The binding site on the DprA winged helix domain-containing protein posed a mixed chemical problem: a nonpolar patch of proline, aromatic and aliphatic side chains, bordered by both positive and negative charges. All structures and binding effects reported here were computed, and none was measured.

Target sequence: MNRDDTYLLLWYINGIGYKTIKKLEEYLEGNIENIWEAEKCDIYKIPNISSKIKESIVQYRGLSYLDEIKGKLKEKDIKYITLNDCRYPNKLKNIYDPPYVIFVKGNESIIDDFSIAMVGSRKASGYGTWCAKKISEELSNIGINIVSGLALGIDYYSHVGALKGKSNTIGVLGSSIDKPYPKENIKLIDEIVRSGGAIISEYPLGLGAKPAYFPMRNRIISAISDGVLVVEAAQKSGALITVDYALEHGKNVFAVPGNINSFMSSGCNKIIKEGAKMVTSIEDILQEYNIEIDSNINEDNILSLENDECTVTNILKKYGSLHVDLISSYTNINIKDILGILNILEIKGIVMDLGNKIYTINT

Starting binder, a 73-residue minibinder: MELTEEQFEEFLEVVLEIYKLQNESDDEDDPDDIMDLFAQMVRLLRKYGLEDAIDPEDMIEFMKKILEEYKKR

The predicted pose of the binder on its target:
């Protein structure tokens, strides 16, 4: 049995994580493969490992169990990559507690590519969802991969925006790939894989989500990214653990500012005060990496506008986002006609409905 | 366990809230709130140099020890 198979089989044993495999390797003097032929008495001598784990090692160290594991992975088109494999992401290898095995569905070759993680609240506001989609699409259009956790809210819309762009997105799960949580995102997983992206989990097949897995997963999000953007988060949001990991991993931290009375932005505003870079456009991110972009991307859309559409577009450019009543008032166009004009502009991709009859320019 | 009184009180506050939500599980949104509380546990463990207890099974054992110490008082 080779080293990769040894790590896979051990990783599938309940209660065995990074620390236990590290202890086993130290005891076996780097020859972890010798665990399969070790005498039972030698296994029970291993210091600082529970007797329950030792019993599980003796019970499950068989070729039939390994063949079952590999069979299920192959059936679901899921790869396993061990810490010993040359394909293991270099950015993940260097953290304090790298998983000895990761499971990947899709394209593993992009995981080391330049990327920005986008994280935030599971209960995002209309503004938060707009920011997540806009920023991730813009970053993707210039070749930057988007990493997120496939949660509801900011994670979801960060993936959606990235899928509209030219680059790839990577999802990191707090469950096994065959039991994703939340179930609402199963279709998004499939779309990410089909687009050339990847889904990553450290959890063996059959392990559903548990609350404790989600903070652990966030270390992987940070590790495989080159910077972390918090789009919208309250001060006690679990998304902020990713910031803690980013600081430990030496990664840049960015945040979208919000209004002082916005509970959902209080965490973002706090970390900006603590030194995270305030982001009001993707240029604020790109400057930290000396990346320049062409400024002419959006001008062609305006050339196709009818006269009243130009009037509404120019008012939104001047004021940013406005309620339809204010758009009607500033343009002197009847509100019934304004709603029709906004619908046409939304179809053309020039404006966006933020909810509550508020519209913004889609730049 | 070798926690200061201040450290113990911080852990205890989070542990009690986790167990309260787990015992009052009548709301389908409870898993999301519990996830934030587990993230707070990880942040406290990192803050106090207790990274060895971050692994999920070790963290659950740590939480049990906090609750047992509380019950002695």
């Amino acid at each position: 049995m080779n080293r990769d198979d040894t790590y896979l089989l051990l990783w599938y044993i309940n209660g065995i994580g990074y620390k236990t495999i590290k202890k086993l390797e130290e005891y076996l003097e780097g020859n972890i493969e010798n665990i399969w032929e070790a005498e039972k008495c030698d296994i029970y001598k291993i210091p600082n490992i529970s007797s329950k784990i030792k019993e599980s090692i003796v019970q499950y160290r068989g070729l039939s169990y390994l063949d079952e594991i590999k069979g299920k992975l192959k059936e679901k088109d899921i790869k396993y990559i061990t810490l010993n494999d040359c394909r293991y992401p270099n950015k993940l290898k260097n953290i304090y507690d790298p998983p000895y095995v990761i499971f990947v569905k899709g394209n593993e070759s992009i995981i080391d590519d330049f990327s920005i993680a986008m994280v935030g609240s599971r209960k995002a506001s209309g503004y938060g969802t707009w920011c997540a989609k806009k920023i991730s699409e813009e970053l993707s259009n210039i070749g930057i991969n988007i990493v997120s956790g496939l949660a509801l809210g900011i994670d979801y819309y960060s993936h959606v925006g990235a899928l509209k762009g030219k680059s790839n997105t990577i999802g990191v799960l707090g469950s096994s790939i065959d039991k994703p949580y939340p179930k609402e995102n199963i279709k998004l997983i499939d779309e990410i894989v089909r687009s050339g992206g990847a889904i990553i989990s450290e959890y063996p097949l059959g392990l559903g989500a548990k609350p404790a897995y989600f903070p652990m997963r966030n270390r992987i999000i940070s590790a495989i990214s080159d910077g972390v953007l918090v789009v919208e988060a309250a001060q006690k949001s679990g998304a902020l653990i990713t910031v803690d990991y980013a600081l430990e991993h030496g990664k840049n931290v960015f945040a979208v500012p919000g209004n002082i009375n916005s509970f959902m932005s209080s965490g973002c505003n706090k970390i900006i005060k603590e030194g995270a870079k305030m982001v009001t456009s993707i240029e604020d991110i790109l400057q930290e990496y000396n990346i320049e972009i062409d400024s002419n991307i959006n001008e062609d859309n305006i050339l196709s506008l009818e006269n009243d559409e130009c009037t509404v577009t120019n008012i939104l450019k001047k004021y940013g986002s406005l309620h339809v009543d204010l758009i009607s008032s500033y343009t002197n166009i009847n509100i019934k006609d304004i709603l029709g004009i906004l619908n046409i502009l939304e179809i053309k991709g020039i404006v966006m409905d933020l909810g509550n009859k508020i519209y913004t320019i889609n730049t | 366990m070798e926690l200061t009184e201040e450290q113990f009180e911080e852990f205890l506050e989070v542990v009690l809230e986790i167990y309260k939500l787990q015992n009052e599980s009548d709301d389908e949104d409870d898993p999301d709130d519990i996830m934030d509380l587990f993230a707070q546990m990880v942040r406290l463990l990192r803050k106090y140099g207790l990274e060895d207890a971050i692994d999920p099974e070790d963290m659950i054992e740590f939480m049990k020890k906090i609750l047992e110490e509380y019950k002695k008082r």

The binder laid its second helix across target P211, F214, P215 and I241, while its later helices reached target M216 and K19. Each variant was compared with the working design, the best up to that point.

## Variant 1

The binder with M35Y, D36E, F38M and P56I was predicted to underperform the starting design. Y35 and M38 kept their predecessors' partners, but the longer E36 lost the salt bridge to target R122, and I56 traded target Y213 and M216 for K210. Either change could have contributed.

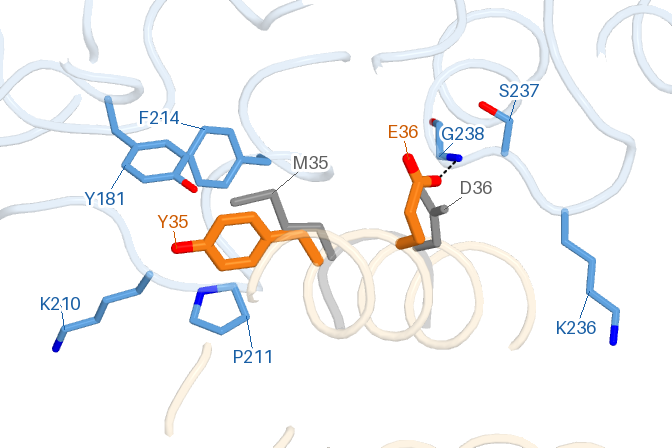
M35Y and D36E near target Y181, F214 and G238, with old side chains gray, new ones orange and target residues blue. Only one of the repeated predictions is pictured each time, with dashes for its possible hydrogen bonds; the description keeps to bonds found in a majority of the models.

## Variant 2

For this binder, F38I, A39L, Q40I and I54L greatly hindered predicted binding. No reliable binding arrangement emerged, so the new contacts were unknown. F38 and A39 had rested on target P211 and P215, respectively, and branched replacements may have fitted poorly.

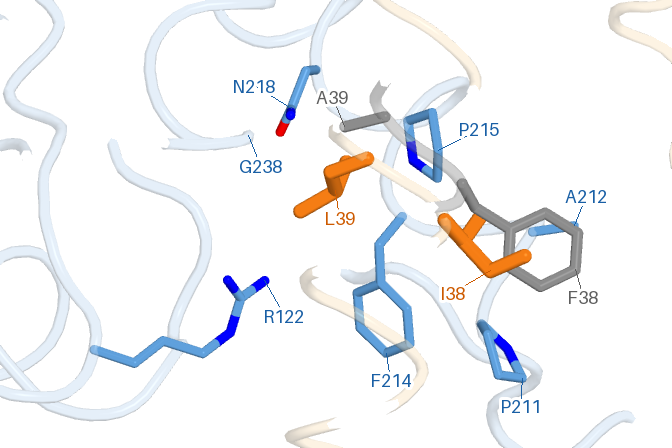
A39L and F38I with target P211, A212, P215 and G238.

## Variant 3

Between D33E, Q40E, P56L and E57Q and the working design, the predicted advantage went to the working design. Positions 33, 40 and 57 had little target contact before or after. L56 reached target K210 but left A212 and M216, suggesting that compact proline suited the start of helix 4 better.

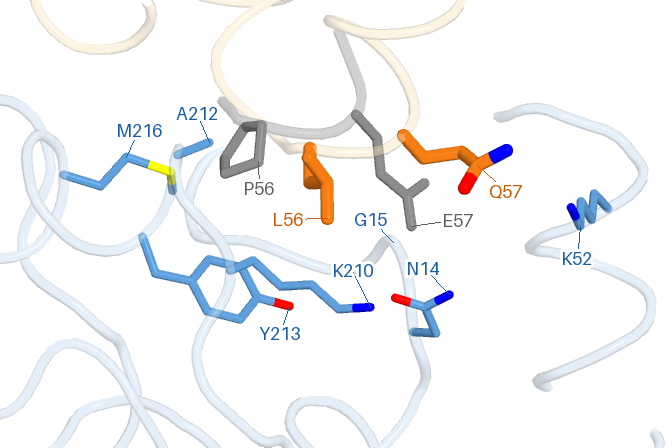
P56L and E57Q with target N14, K210, A212, Y213 and M216.

## Variant 4

With R46Y, D52P, D55Q and E57L, the modelled complex was far less stable. Y46 replaced a salt bridge to target E248 with a hydrogen bond and lost the bond to the D244 backbone. P52 touched target Y96 but gave up the backbone hydrogen bond to K19. Binder I54 also left target M216, so proline may have disturbed helix 3.

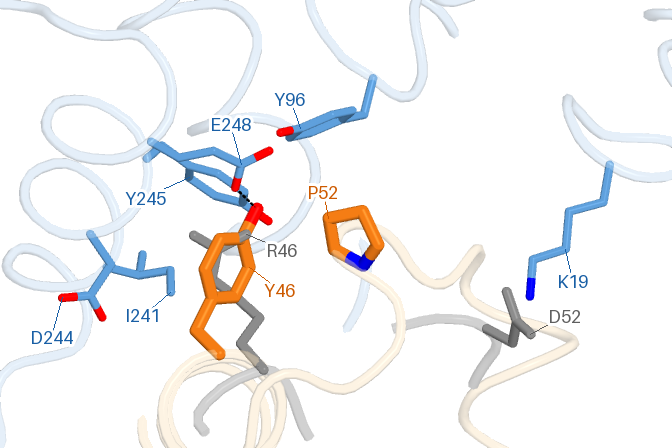
R46Y and D52P with target K19, Y96, Y245 and E248.

## Variant 5

Given P31M, R46M and A53L, the binder was expected to bind the target better. Whereas P31 had only grazed target Y181, M31 packed against Y181, A209, K210 and P211, plausibly extending the nonpolar interface. M46 gave up arginine's polar bonds but lay against target D244 and Y245, and L53 made no lasting contact. All three mutations entered the working design, their separate contributions unresolved.

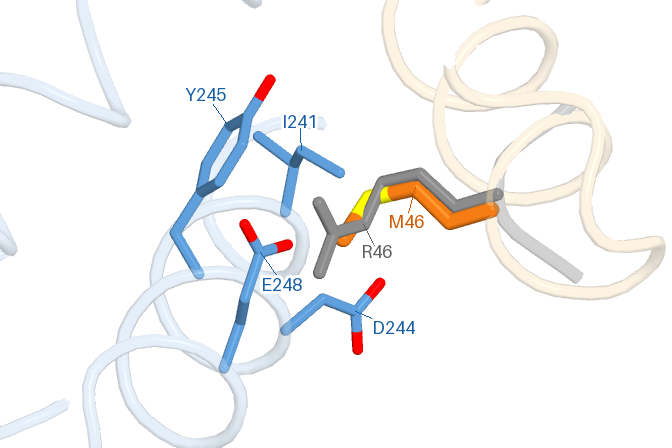
R46M with target I241, D244, Y245 and E248.

## Variant 6

The binder with V42A was predicted to outbind the working design, and the mutation was kept. Alanine touched target P215 and I241, as valine had. Binder Q40 gained a hydrogen bond to the target K236 backbone, while D32 lost its backbone bond to target R122. The smaller, helix-favoring residue may have let helix 2 settle more comfortably.

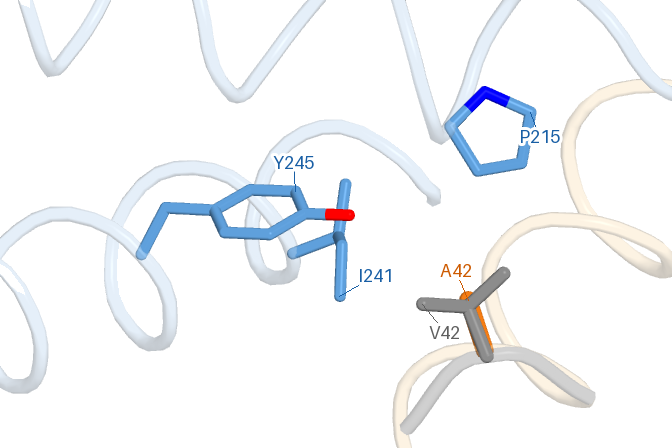
V42A with target P215, I241 and Y245.

## Variant 7

D32G, F38K and A39E together were essentially neutral for predicted binding and were not retained. G32 lost the salt bridge to target R122 and the hydrogen bond to Y181, and K38 left A212. However, E39 paired with target R122 and hydrogen-bonded to N218, while binder D33 paired with target K123, perhaps offsetting the losses.

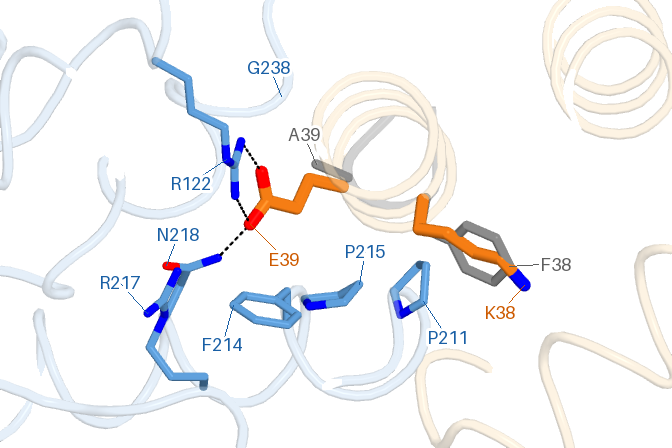
A39E and F38K with target R122, P211, P215 and N218.

## Variant 8

Against M35N, D36T, E57D and I60L, the working design held a large predicted advantage. Neutral T36 lost both the salt bridge to target R122 and the hydrogen bond to the G238 backbone. N35 placed a polar amide against target P211 and F214, probably a poor match. Positions 57 and 60 remained peripheral.

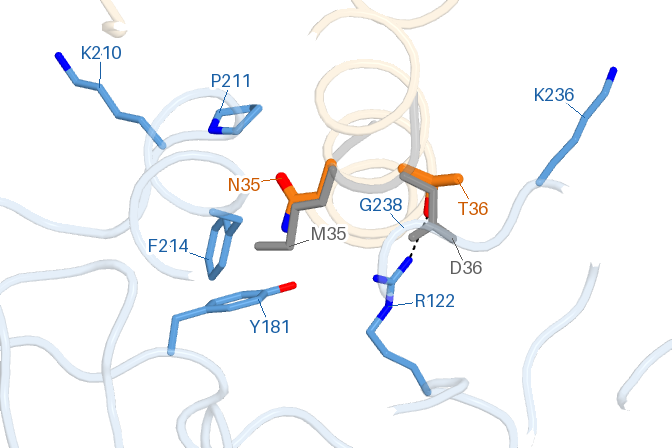
M35N and D36T with target R122, P211, F214 and G238.

## Variant 9

Acquiring A39W, R43Y and P56V made the computed complex much less stable. Y43 lost the salt bridge to target D244, while V56 kept proline's partners. W39 reached target R122, F214 and P215, but binder D36, Q40 and I54 all lost contacts, suggesting that the bulky ring displaced the binder.

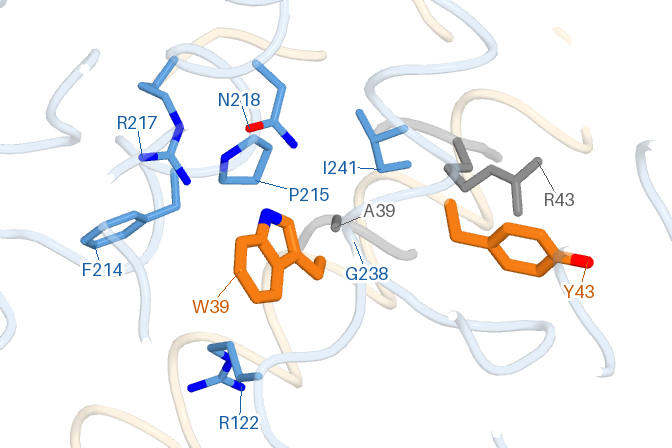
A39W and R43Y with target R122, F214, P215 and I241.

## Variant 10

Given M31W, F38M, A39R and P56D, the binder was expected to bind far worse. It could not be placed dependably on the target, so contacts offered no explanation. Arginine near target R122, or aspartate where proline had met A212 and M216, could have been unfavorable.

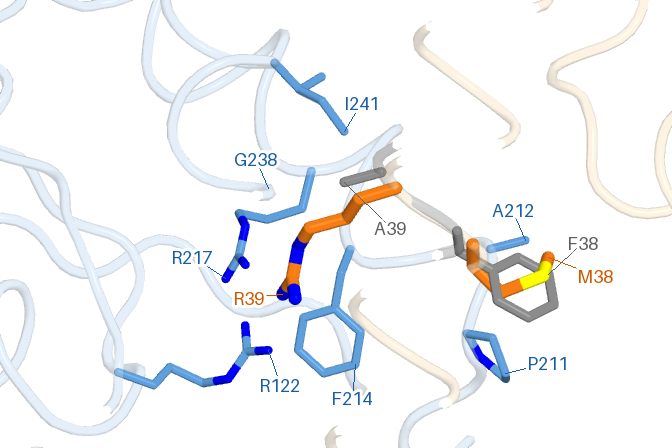
A39R and F38M with target R122, P211, F214 and I241.

## Variant 11

The binder with F38M, A39I, I54L and E57G roughly matched the working design in predicted binding and was set aside. I39 gained target P215 as M38 lost it, and L54 only brushed M216. Binder D32 regained its backbone bond to target R122, but D36 and Q40 lost their hydrogen bonds, leaving no evident net benefit.

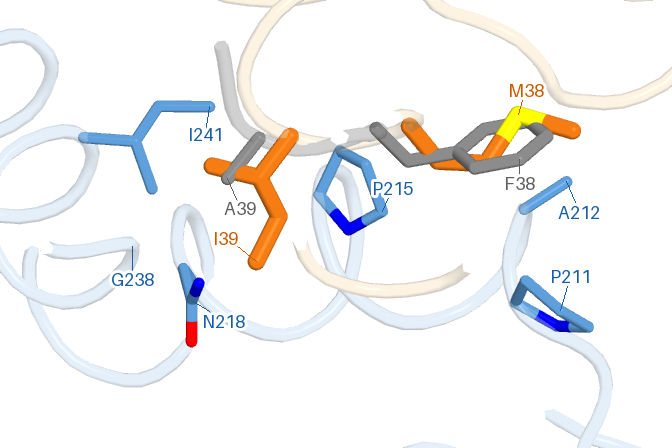
A39I and F38M with target P211, P215, G238 and I241.

## Variant 12

M35A, A39M, D52E and D55E helped predicted binding and were all carried forward. Flexible M39 added target F214 and P215 to alanine's partners, while A35 released Y181 but still met P211 and F214. E52 preserved the backbone bond to target K19, and E55, reaching further than aspartate, hydrogen-bonded to the Y18 and K19 backbone. Binder E28 also paired with target K183. Fuller packing and new polar bonds may both have contributed.

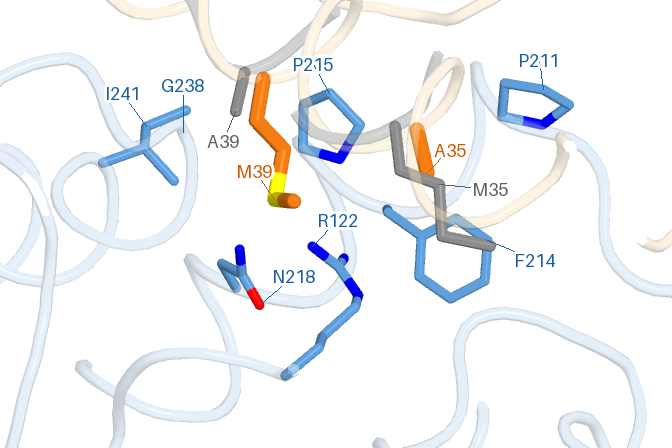
A39M and M35A with target P211, F214, P215 and I241.

## Variant 13

Between E28L, A35N, M46F and E55L and the working design, the predictions favored the working design. L28 lost the salt bridge to target K183, and L55 the hydrogen bonds to Y18 and K19. N35 again set an amide on nonpolar surface. These costs apparently outweighed any benefit from F46 reaching target I241 and E248.

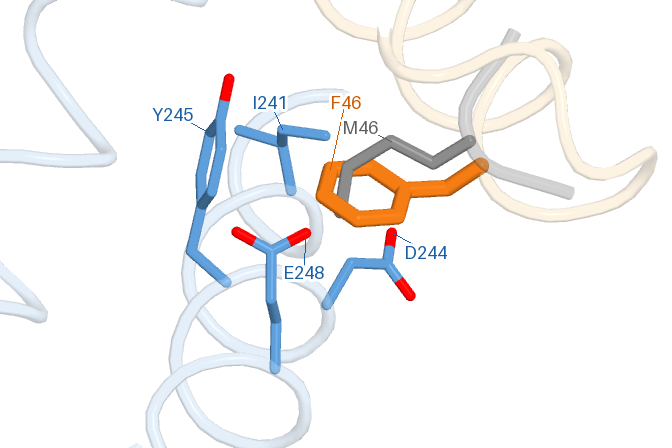
M46F with target I241, D244, Y245 and E248.

## Variant 14

With I34M, the modelled complex was about as stable as before, and the mutation was not adopted. Both side chains packed against target P211. Binder E28 lost its salt bridge and A35 its contact with target P211, without a clear penalty.

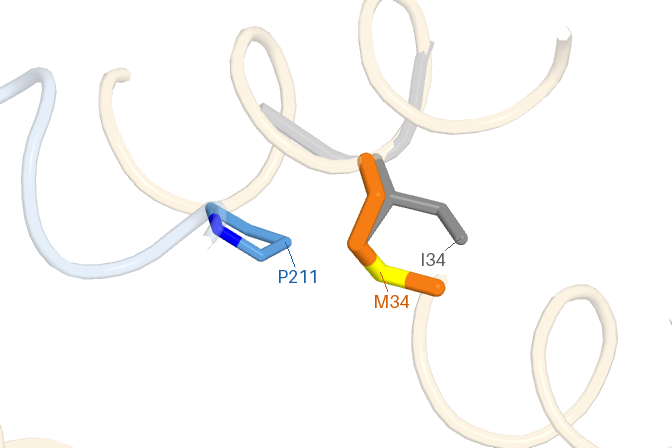
I34M with target P211.

## What the predictions favored

The best design was variant 12, which carried P31M, M35A, A39M, V42A, R46M, D52E, A53L and D55E and was predicted to bind far better than the start.

Final sequence: MELTEEQFEEFLEVVLEIYKLQNESDDEDDMDDIADLFMQMARLLMKYGLEELIEPEDMIEFMKKILEEYKKR

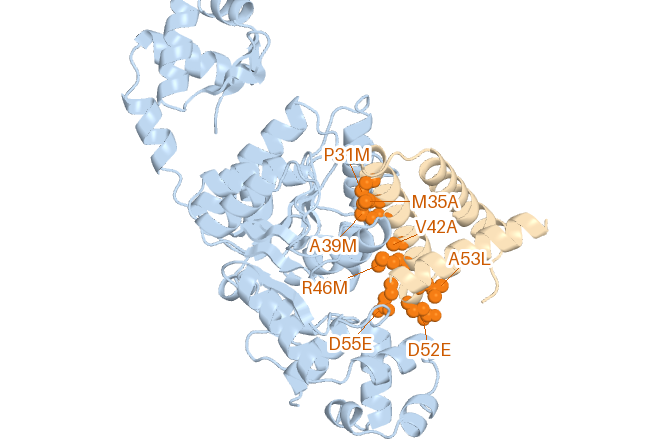
The final complex, with the target pale blue, the binder pale orange and side chains differing from the start as orange spheres.

The predictions favored a nonpolar face on binder helix 2: flexible methionines at 31, 39 and 46, small alanines at 35 and 42, and I34 and F38 against target P211. Binder I54 and P56 extended this packing to target M216, A212 and Y213. Around it, they favored complementary polar groups: binder D32 and D36 at target R122, R43 at target D244, and E55 and D58 at target K19.

Replacing D36, R43 or P56, or introducing asparagine at 35, aromatics at 46, or tryptophan or arginine at 39, always accompanied weaker predicted binding. These are tentative things to avoid, because only V42A and I34M were tested alone.